# Side-chain swaps in a minibinder against a Pseudomonas NIPSNAP family protein

The target was a NIPSNAP family protein from Pseudomonas, or possibly one domain of it.

Target sequence: MITCHVRYVIDPYQISAFESYSRQWIEVVTRMGGEHHGYFLPAEGANNIAYCLFSFPSLADYENYRRKAEQDPECVELITQATEQRFIVSYERSFLRPVLE

Starting minibinder, 89 residues: GPSPPDRAVQGLLQLAKDNSDSMTFKEFLRLFKKVMKDSLSKKEKDLVDALIKQGSDDDARQFKRYAKENADTSTLEQFLAFLYRFMIP

Predicted starting complex, target first:
Amino acid sequence: MITCHVRYVIDPYQISAFESYSRQWIEVVTRMGGEHHGYFLPAEGANNIAYCLFSFPSLADYENYRRKAEQDPECVELITQATEQRFIVSYERSFLRPVLE
Amino acid sequence: GPSPPDRAVQGLLQLAKDNSDSMTFKEFLRLFKKVMKDSLSKKEKDLVDALIKQGSDDDARQFKRYAKENADTSTLEQFLAFLYRFMIP
Repeated sequence: MITCHVRYVIDPYQISAFESYSRQWIEVVTRMGGEHHGYFLPAEGANNIAYCLFSFPSLADYENYRRKAEQDPECVELITQATEQRFIVSYERSFLRPVLE
Repeated sequence: GPSPPDRAVQGLLQLAKDNSDSMTFKEFLRLFKKVMKDSLSKKEKDLVDALIKQGSDDDARQFKRYAKENADTSTLEQFLAFLYRFMIP
């Protein structure tokens, strides 16, 4: 089991656009075989940092998901919206070993 | 033979392969955008701009592997699909 963690720097004037984007990625990751743990948007403190956590059985399964996603019309549209609207300023992806018991 | 845009991409990827220790992924993307200006749509330019603004060591490693394996054969379309992958969570 491997957990993908993404730290986003987002545009604080476009939180609702990022939230809509987040809901759609939860669905996509789930139908492509991942277990999504959620997106976490600003509540208190910094107003421009969000986190995403989801898991796959292995890094190989994660890479297969990315290959499917790059060919998927819904995913291409999501990325197009993000790059056009610029609600994501930057991101940092990390792969973590989960401790869940 | 390959189309003029595909030949340009292959030439750029060969340059990156030959200069893998001295050319960063962001430096490559700036050059790619400049050389391919008339061959890229607005949305493709926006994607390249987003990747120039951000980037991780993982993105750079995946790019170096792509250049090593695909410099001779990559089409512009195949390379752009590869770039879209980095924005996928």

The site combined target helices carrying aromatic (W25, Y62, Y65), charged (R66, E70) and small branched (I79, T83) side chains, a loop carrying R86 and I88, and a strand from V89 to R93. All structures and binding outcomes were computed, and none was checked by measurement. Each variant was made from the best design so far, called the parent sequence.

## R85->M

Binder R85, in helix 5, formed a salt bridge with target E70 and lay against target R66. The R85->M variant was predicted to bind less tightly than the parent sequence. It gave no reliable pose, so the cost of removing the charge pair could only be inferred.

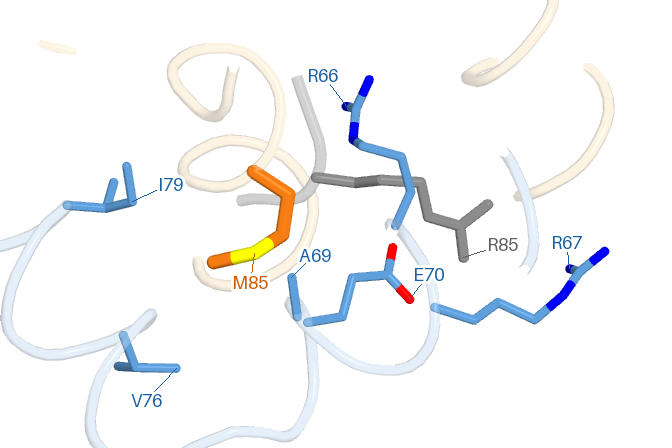
R85->M near target R66, R67 and E70, with the old side chain gray, the new one orange and target residues blue. Here and below, any dashes link polar atoms that lie close in one sampled model; some don't hold up in repeat predictions, and the text doesn't count them.

## A81->N

Binder A81, in helix 5, only grazed target E70. The computed outcome of swapping it for asparagine was essentially no change. N81 was equally peripheral, which probably explained the tolerance, and alanine stayed.

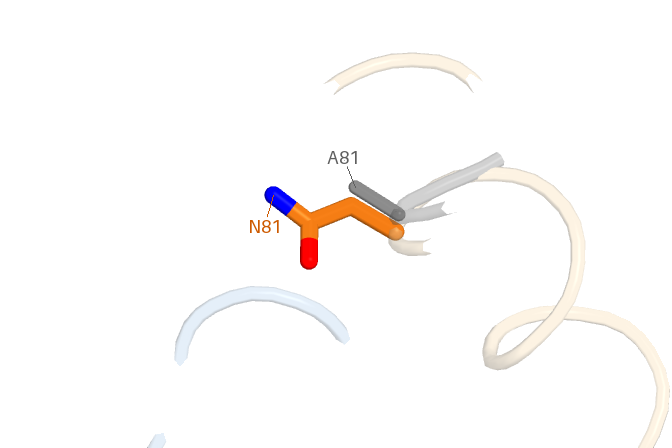
A81->N, with no target residue close enough to draw.

## D59->M

Binder D59, in helix 4, hydrogen-bonded to target Y91 and formed a salt bridge with target R93. With D59->M, the binder was expected to bind less tightly. No dependable pose emerged, though methionine would be a poor substitute in either polar interaction.

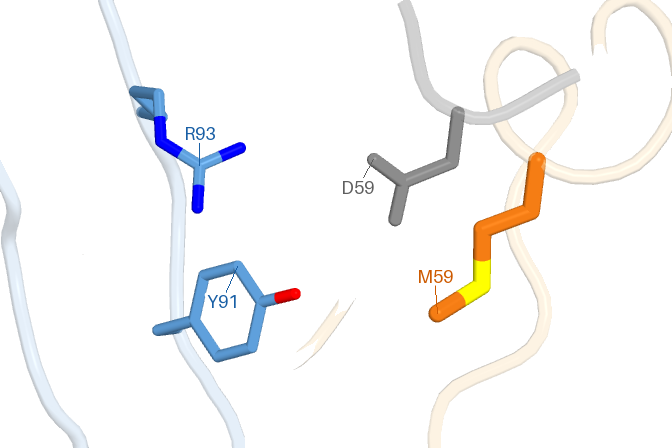
D59->M beside target Y91 and R93.

## D49->N and I88->V

Binder D49, in helix 3, paired with target R86, while binder I88, in the terminal loop, rested against target W25, Y65, A69 and E70. Predicted affinity for the double swap was about unaltered, and neither was kept. N49 made no steady contact, and V88 preserved similar packing and the backbone hydrogen bond to target R93. The salt bridge appeared dispensable, unless the swaps offset each other.

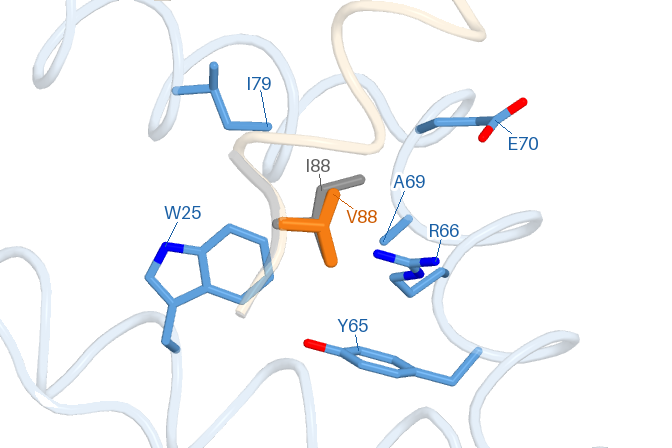
I88->V among target W25, Y65, R66 and A69.

## I88->N

Binder I88, with its packing around target W25 and Y65, next became asparagine. Against the parent sequence, modelled binding was judged roughly equivalent, so isoleucine stayed. The pose shifted, with N88 hydrogen-bonding to target Y21 and holding the backbone bond to target R93. New polar contacts may have balanced lost packing.

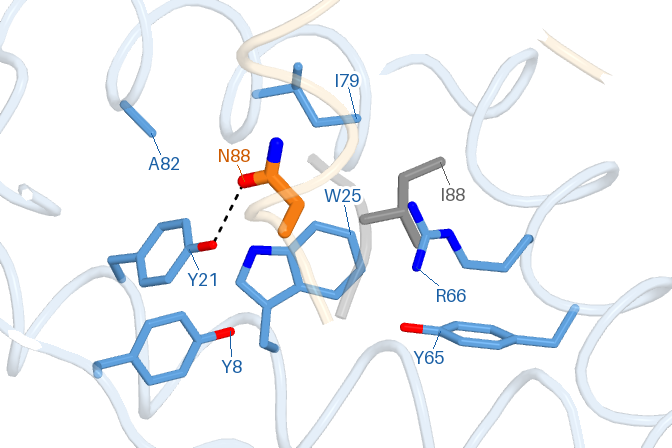
I88->N among target Y21, W25, R66 and I79.

## Q54->M

Binder Q54, in helix 3, touched target S90 and Y91 and hydrogen-bonded to the latter's backbone. The Q54->M variant was predicted to bind more tightly and became the parent sequence. M54 lay along target I88, V89, S90 and Y91. Broader packing by a flexible nonpolar chain apparently outweighed losing the hydrogen bond and the salt bridges from binder D46 and D49 to target R86.

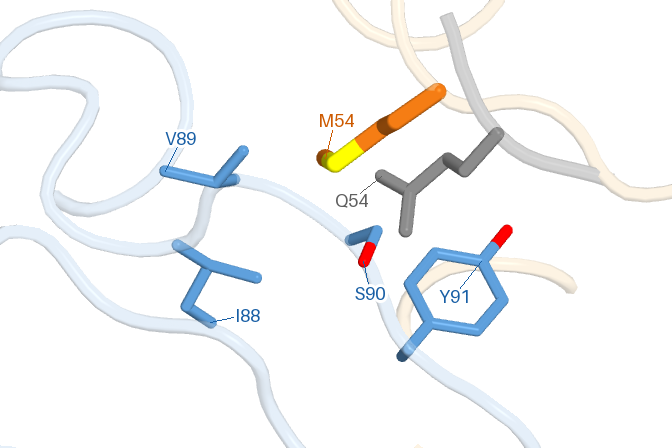
Q54->M beside target I88, V89, S90 and Y91.

## F86->W

Binder F86, in helix 5, hydrogen-bonded through its backbone to target Y91 and R93. With tryptophan there, the computed outcome was a decline in binding. The bond to target R93 disappeared, and binder D59 and M87 lost contact with target Y91. The larger ring may have crowded this patch.

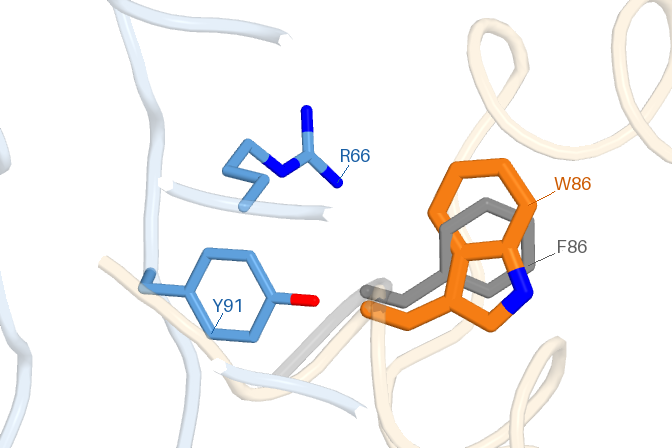
F86->W near target R66 and Y91.

## M87->W

Binder M87, in helix 5, sat against target I79 and Y91. With M87->W, weaker binding was expected. W87 touched target I79, A82 and T83, while binder M54 no longer packed against target I88, nor binder D59 against target Y91. The rigid indole probably disturbed the surrounding fit.

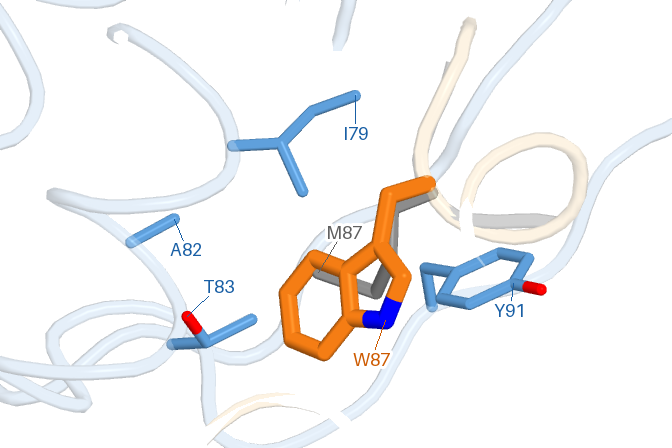
M87->W among target I79, A82, T83 and Y91.

## K53->R and Q62->E

Binder K53, in helix 3, lay near the similarly charged target R86, and binder Q62, in helix 4, brushed target R66. Predicted affinity for the pair of swaps was improved, and both were carried forward. R53 packed against target R86, as flat guanidinium groups can despite their like charge. E62 formed a salt bridge with target R66, although it also approached the acidic target E63. Either swap could have supplied the gain.

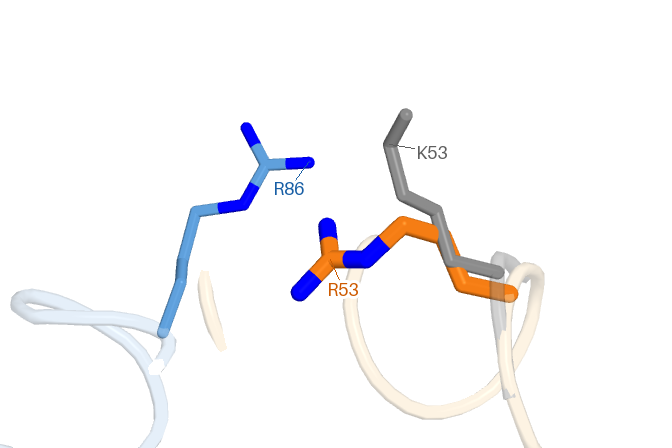
K53->R beside target R86.

## R53->M

Binder R53, now resting on target R86, became methionine. Compared with the parent sequence, modelled binding was judged worse. M53 only skimmed target I88 and V89, suggesting that arginine's packing was worth more than relief from charge repulsion.

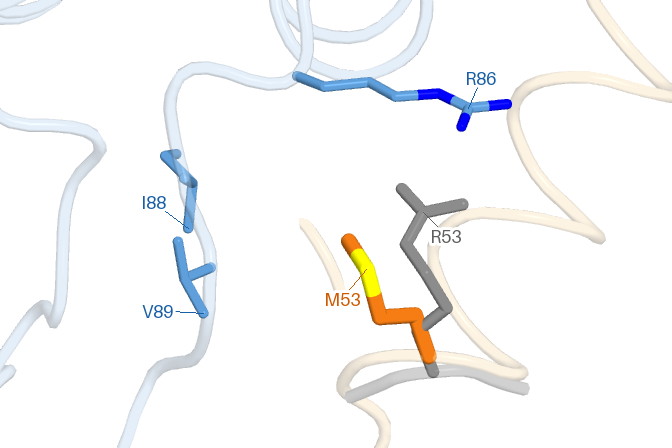
R53->M near target R86, I88 and V89.

## F86->L

Binder F86, whose backbone bonded to target Y91 and R93, became leucine. This variant was predicted to bind more tightly than the parent sequence and replaced it. Both bonds survived, while binder R85 gained packing against target R67 and binder M87 against target T83. Together with the tryptophan result, this suggested that less bulk let helix 5 settle better.

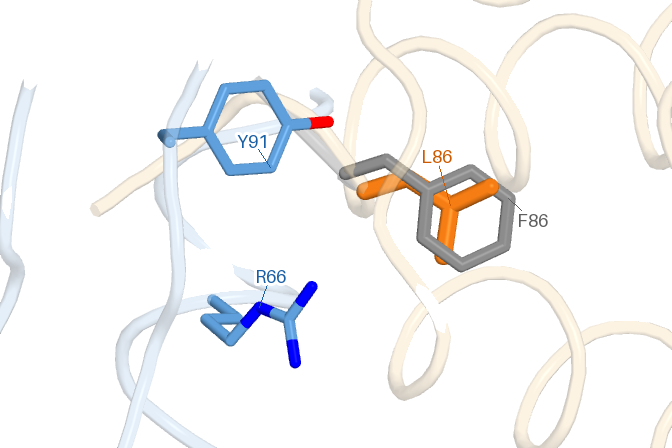
F86->L near target R66 and Y91.

## I88->A

Binder I88 by now contacted target W25, Y65, R66, A69, E70 and I79. The computed outcome of trimming it to alanine was no appreciable change, and the swap was not kept. A88 retained only the packing against target W25 and the backbone bond to target R93. Every residue tried here shared those contacts, so they may have been sufficient.

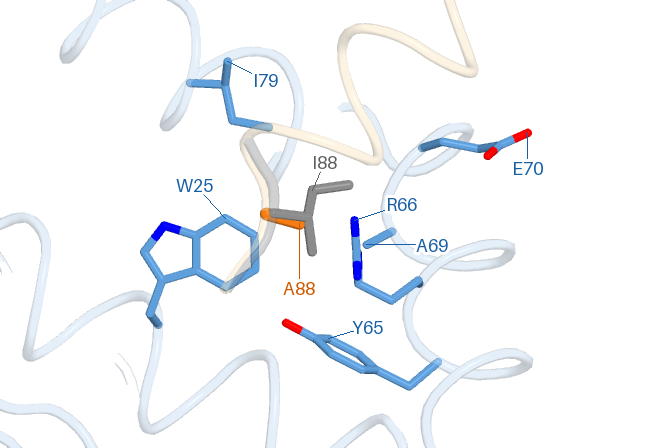
I88->A among target W25, Y65, R66, A69, E70 and I79.

## R53->K and R85->K

Binder R53 leaned on target R86, while binder R85 contacted target R66 and R67 and paired with target E70. With both swapped for lysine, the binder was expected to bind far less tightly. K53 stayed near the like charge without packing, and K85 lost the salt bridge and the contact with target R67. Positive charge alone seemed insufficient, although the loss could not be apportioned between the swaps.

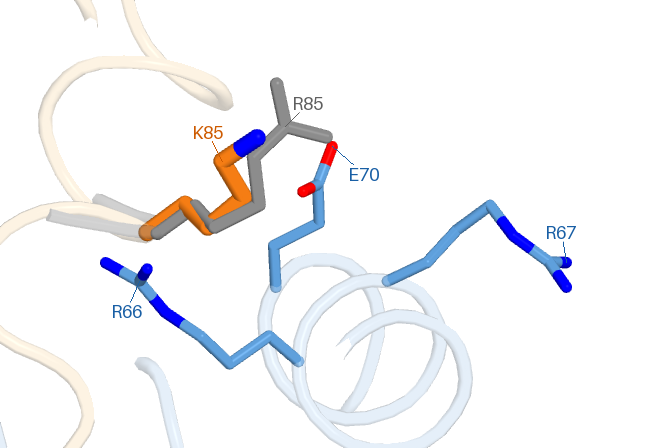
R85->K beside target R66, R67 and E70.

## L47->I and L51->E

In helix 3, binder L47 made marginal contact with target I79 and T83, as did binder L51 with target Y91. Predicted affinity for the double swap was compromised. I47 remained marginal and E51 hydrogen-bonded to target Y91, but binder M54 came away from target V89 and S90. That lost packing, or the cost of partly burying a carboxylate, may have mattered, but neither swap was tried alone.

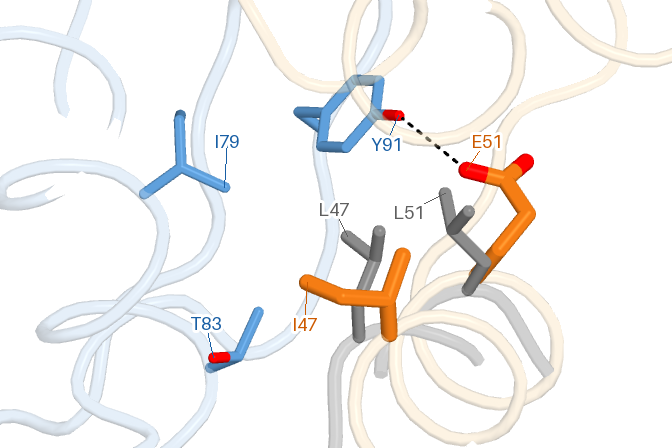
L47->I and L51->E near target I79, T83 and Y91.

## P89->F

The binder's terminal P89 nestled against target W25 and F54, with backbone hydrogen bonds to target Y62 and Y65. The P89->F variant was predicted to bind far less tightly than the parent sequence. F89 exchanged all those contacts for packing against target V6, Y8 and Y91, probably because its ring was too large for proline's position.

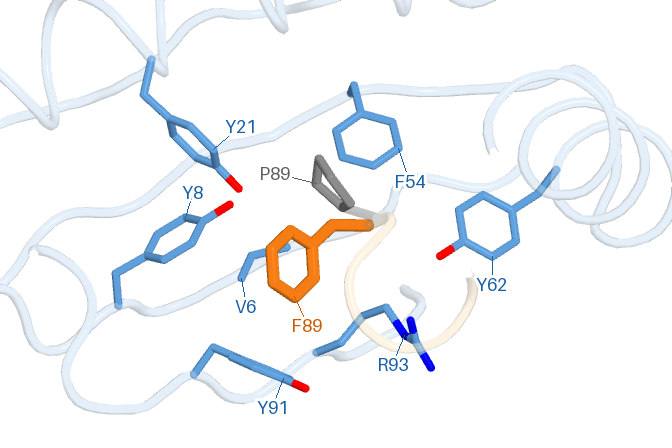
P89->F among target V6, Y8, F54, Y62 and Y91.

## P89->Q

Binder P89, seated on target W25 and F54, next became glutamine. The computed outcome was a large decline in binding. Q89 hydrogen-bonded to target Y8, Y21 and Y39 but lost target F54 and Y62. Polar contacts apparently could not replace the fit of a compact, rigid ring.

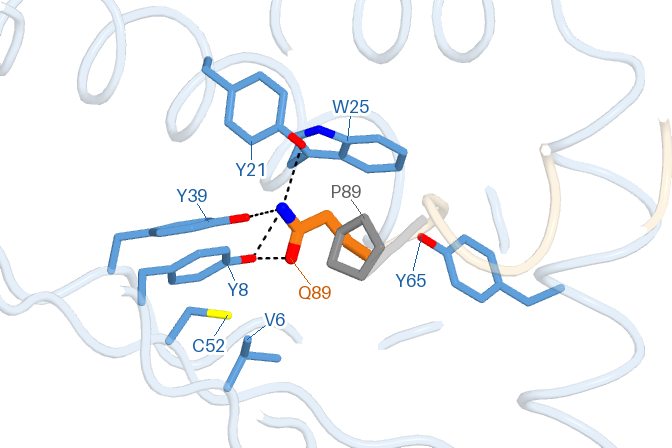
P89->Q among target Y8, Y21, W25, Y39 and Y65.

## M54->I and I88->A

Binder M54 covered target I88 through Y91, and binder I88 lay among target W25, Y65 and their neighbours. With both swaps, the binder was expected to bind about as tightly, and the parent sequence stood. I54 kept its packing except against target S90, and A88 again held target W25 and R93. Another aliphatic residue thus seemed acceptable at binder position 54.

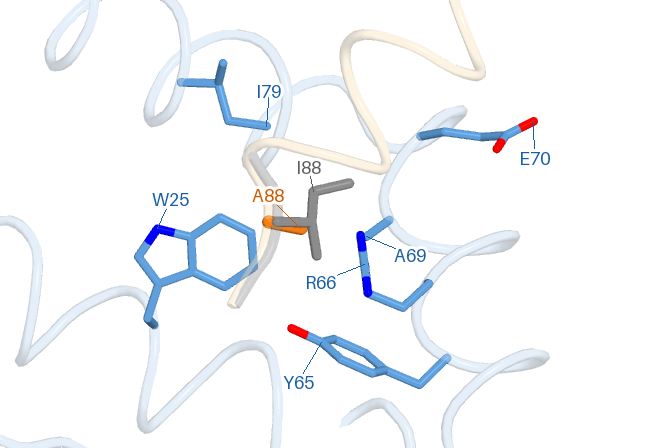
I88->A near target W25, Y65, A69 and I79.

## S56->T

Binder S56, in the loop between helices 3 and 4, scarcely reached target Y91. Predicted affinity for S56->T was improved, and the swap was kept. T56 packed against that tyrosine, plausibly through its added methyl group. This apparently outweighed the loss of the tyrosine's contacts with binder M87 and the binder L86 backbone.

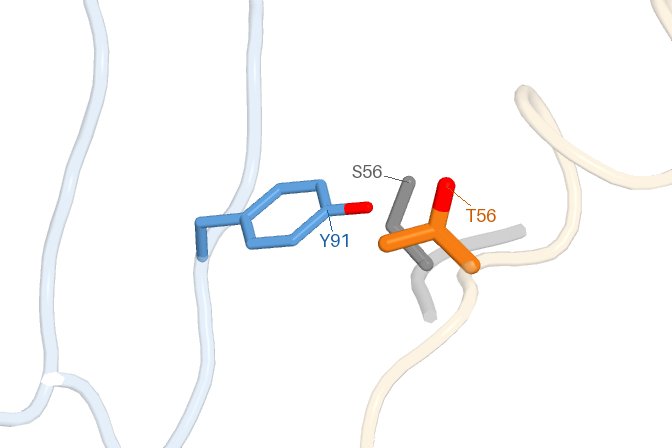
S56->T beside target Y91.

## The resulting design and the target's preferences

The best design carried K53->R, Q54->M, S56->T, Q62->E and F86->L. Its predicted binding ranked far above that of the start, and its interface was modelled with confidence.

Final sequence: GPSPPDRAVQGLLQLAKDNSDSMTFKEFLRLFKKVMKDSLSKKEKDLVDALIRMGTDDDAREFKRYAKENADTSTLEQFLAFLYRLMIP

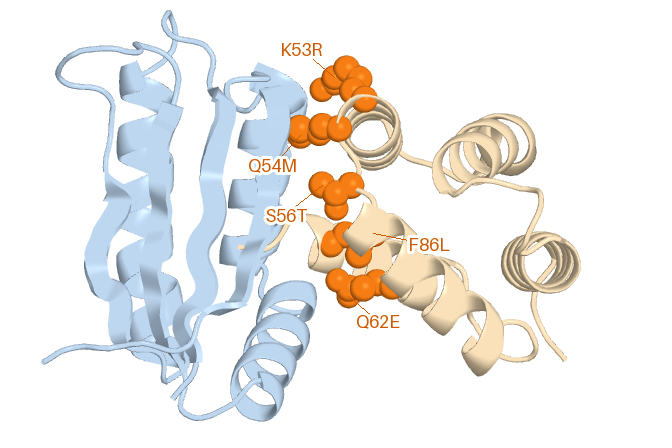
The final complex, with the target pale blue, the binder pale orange and side chains that differ from the start as orange spheres.

Against the target's helices, the predictions favored proline at binder position 89, beside target W25, and arginine at 85, paired with target E70. They preferred leucine at binder position 86 and methionine at 87 to the aromatics tried there. Binder position 88 tolerated small or polar residues, all of which kept the backbone bond to target R93.

Along the target's loop and strand, the predictions favored a nonpolar chain at binder position 54, threonine at 56 and aspartate at 59, all meeting target Y91, plus arginine at 53 against target R86. Glutamate at binder position 62, facing target R66, was supported only together with that arginine.

The predictions argued against replacing the terminal proline, putting tryptophan at binder positions 86 or 87, and using methionine at 53, 59 or 85. They also disfavored lysines at 53 and 85 together, and L47->I combined with L51->E.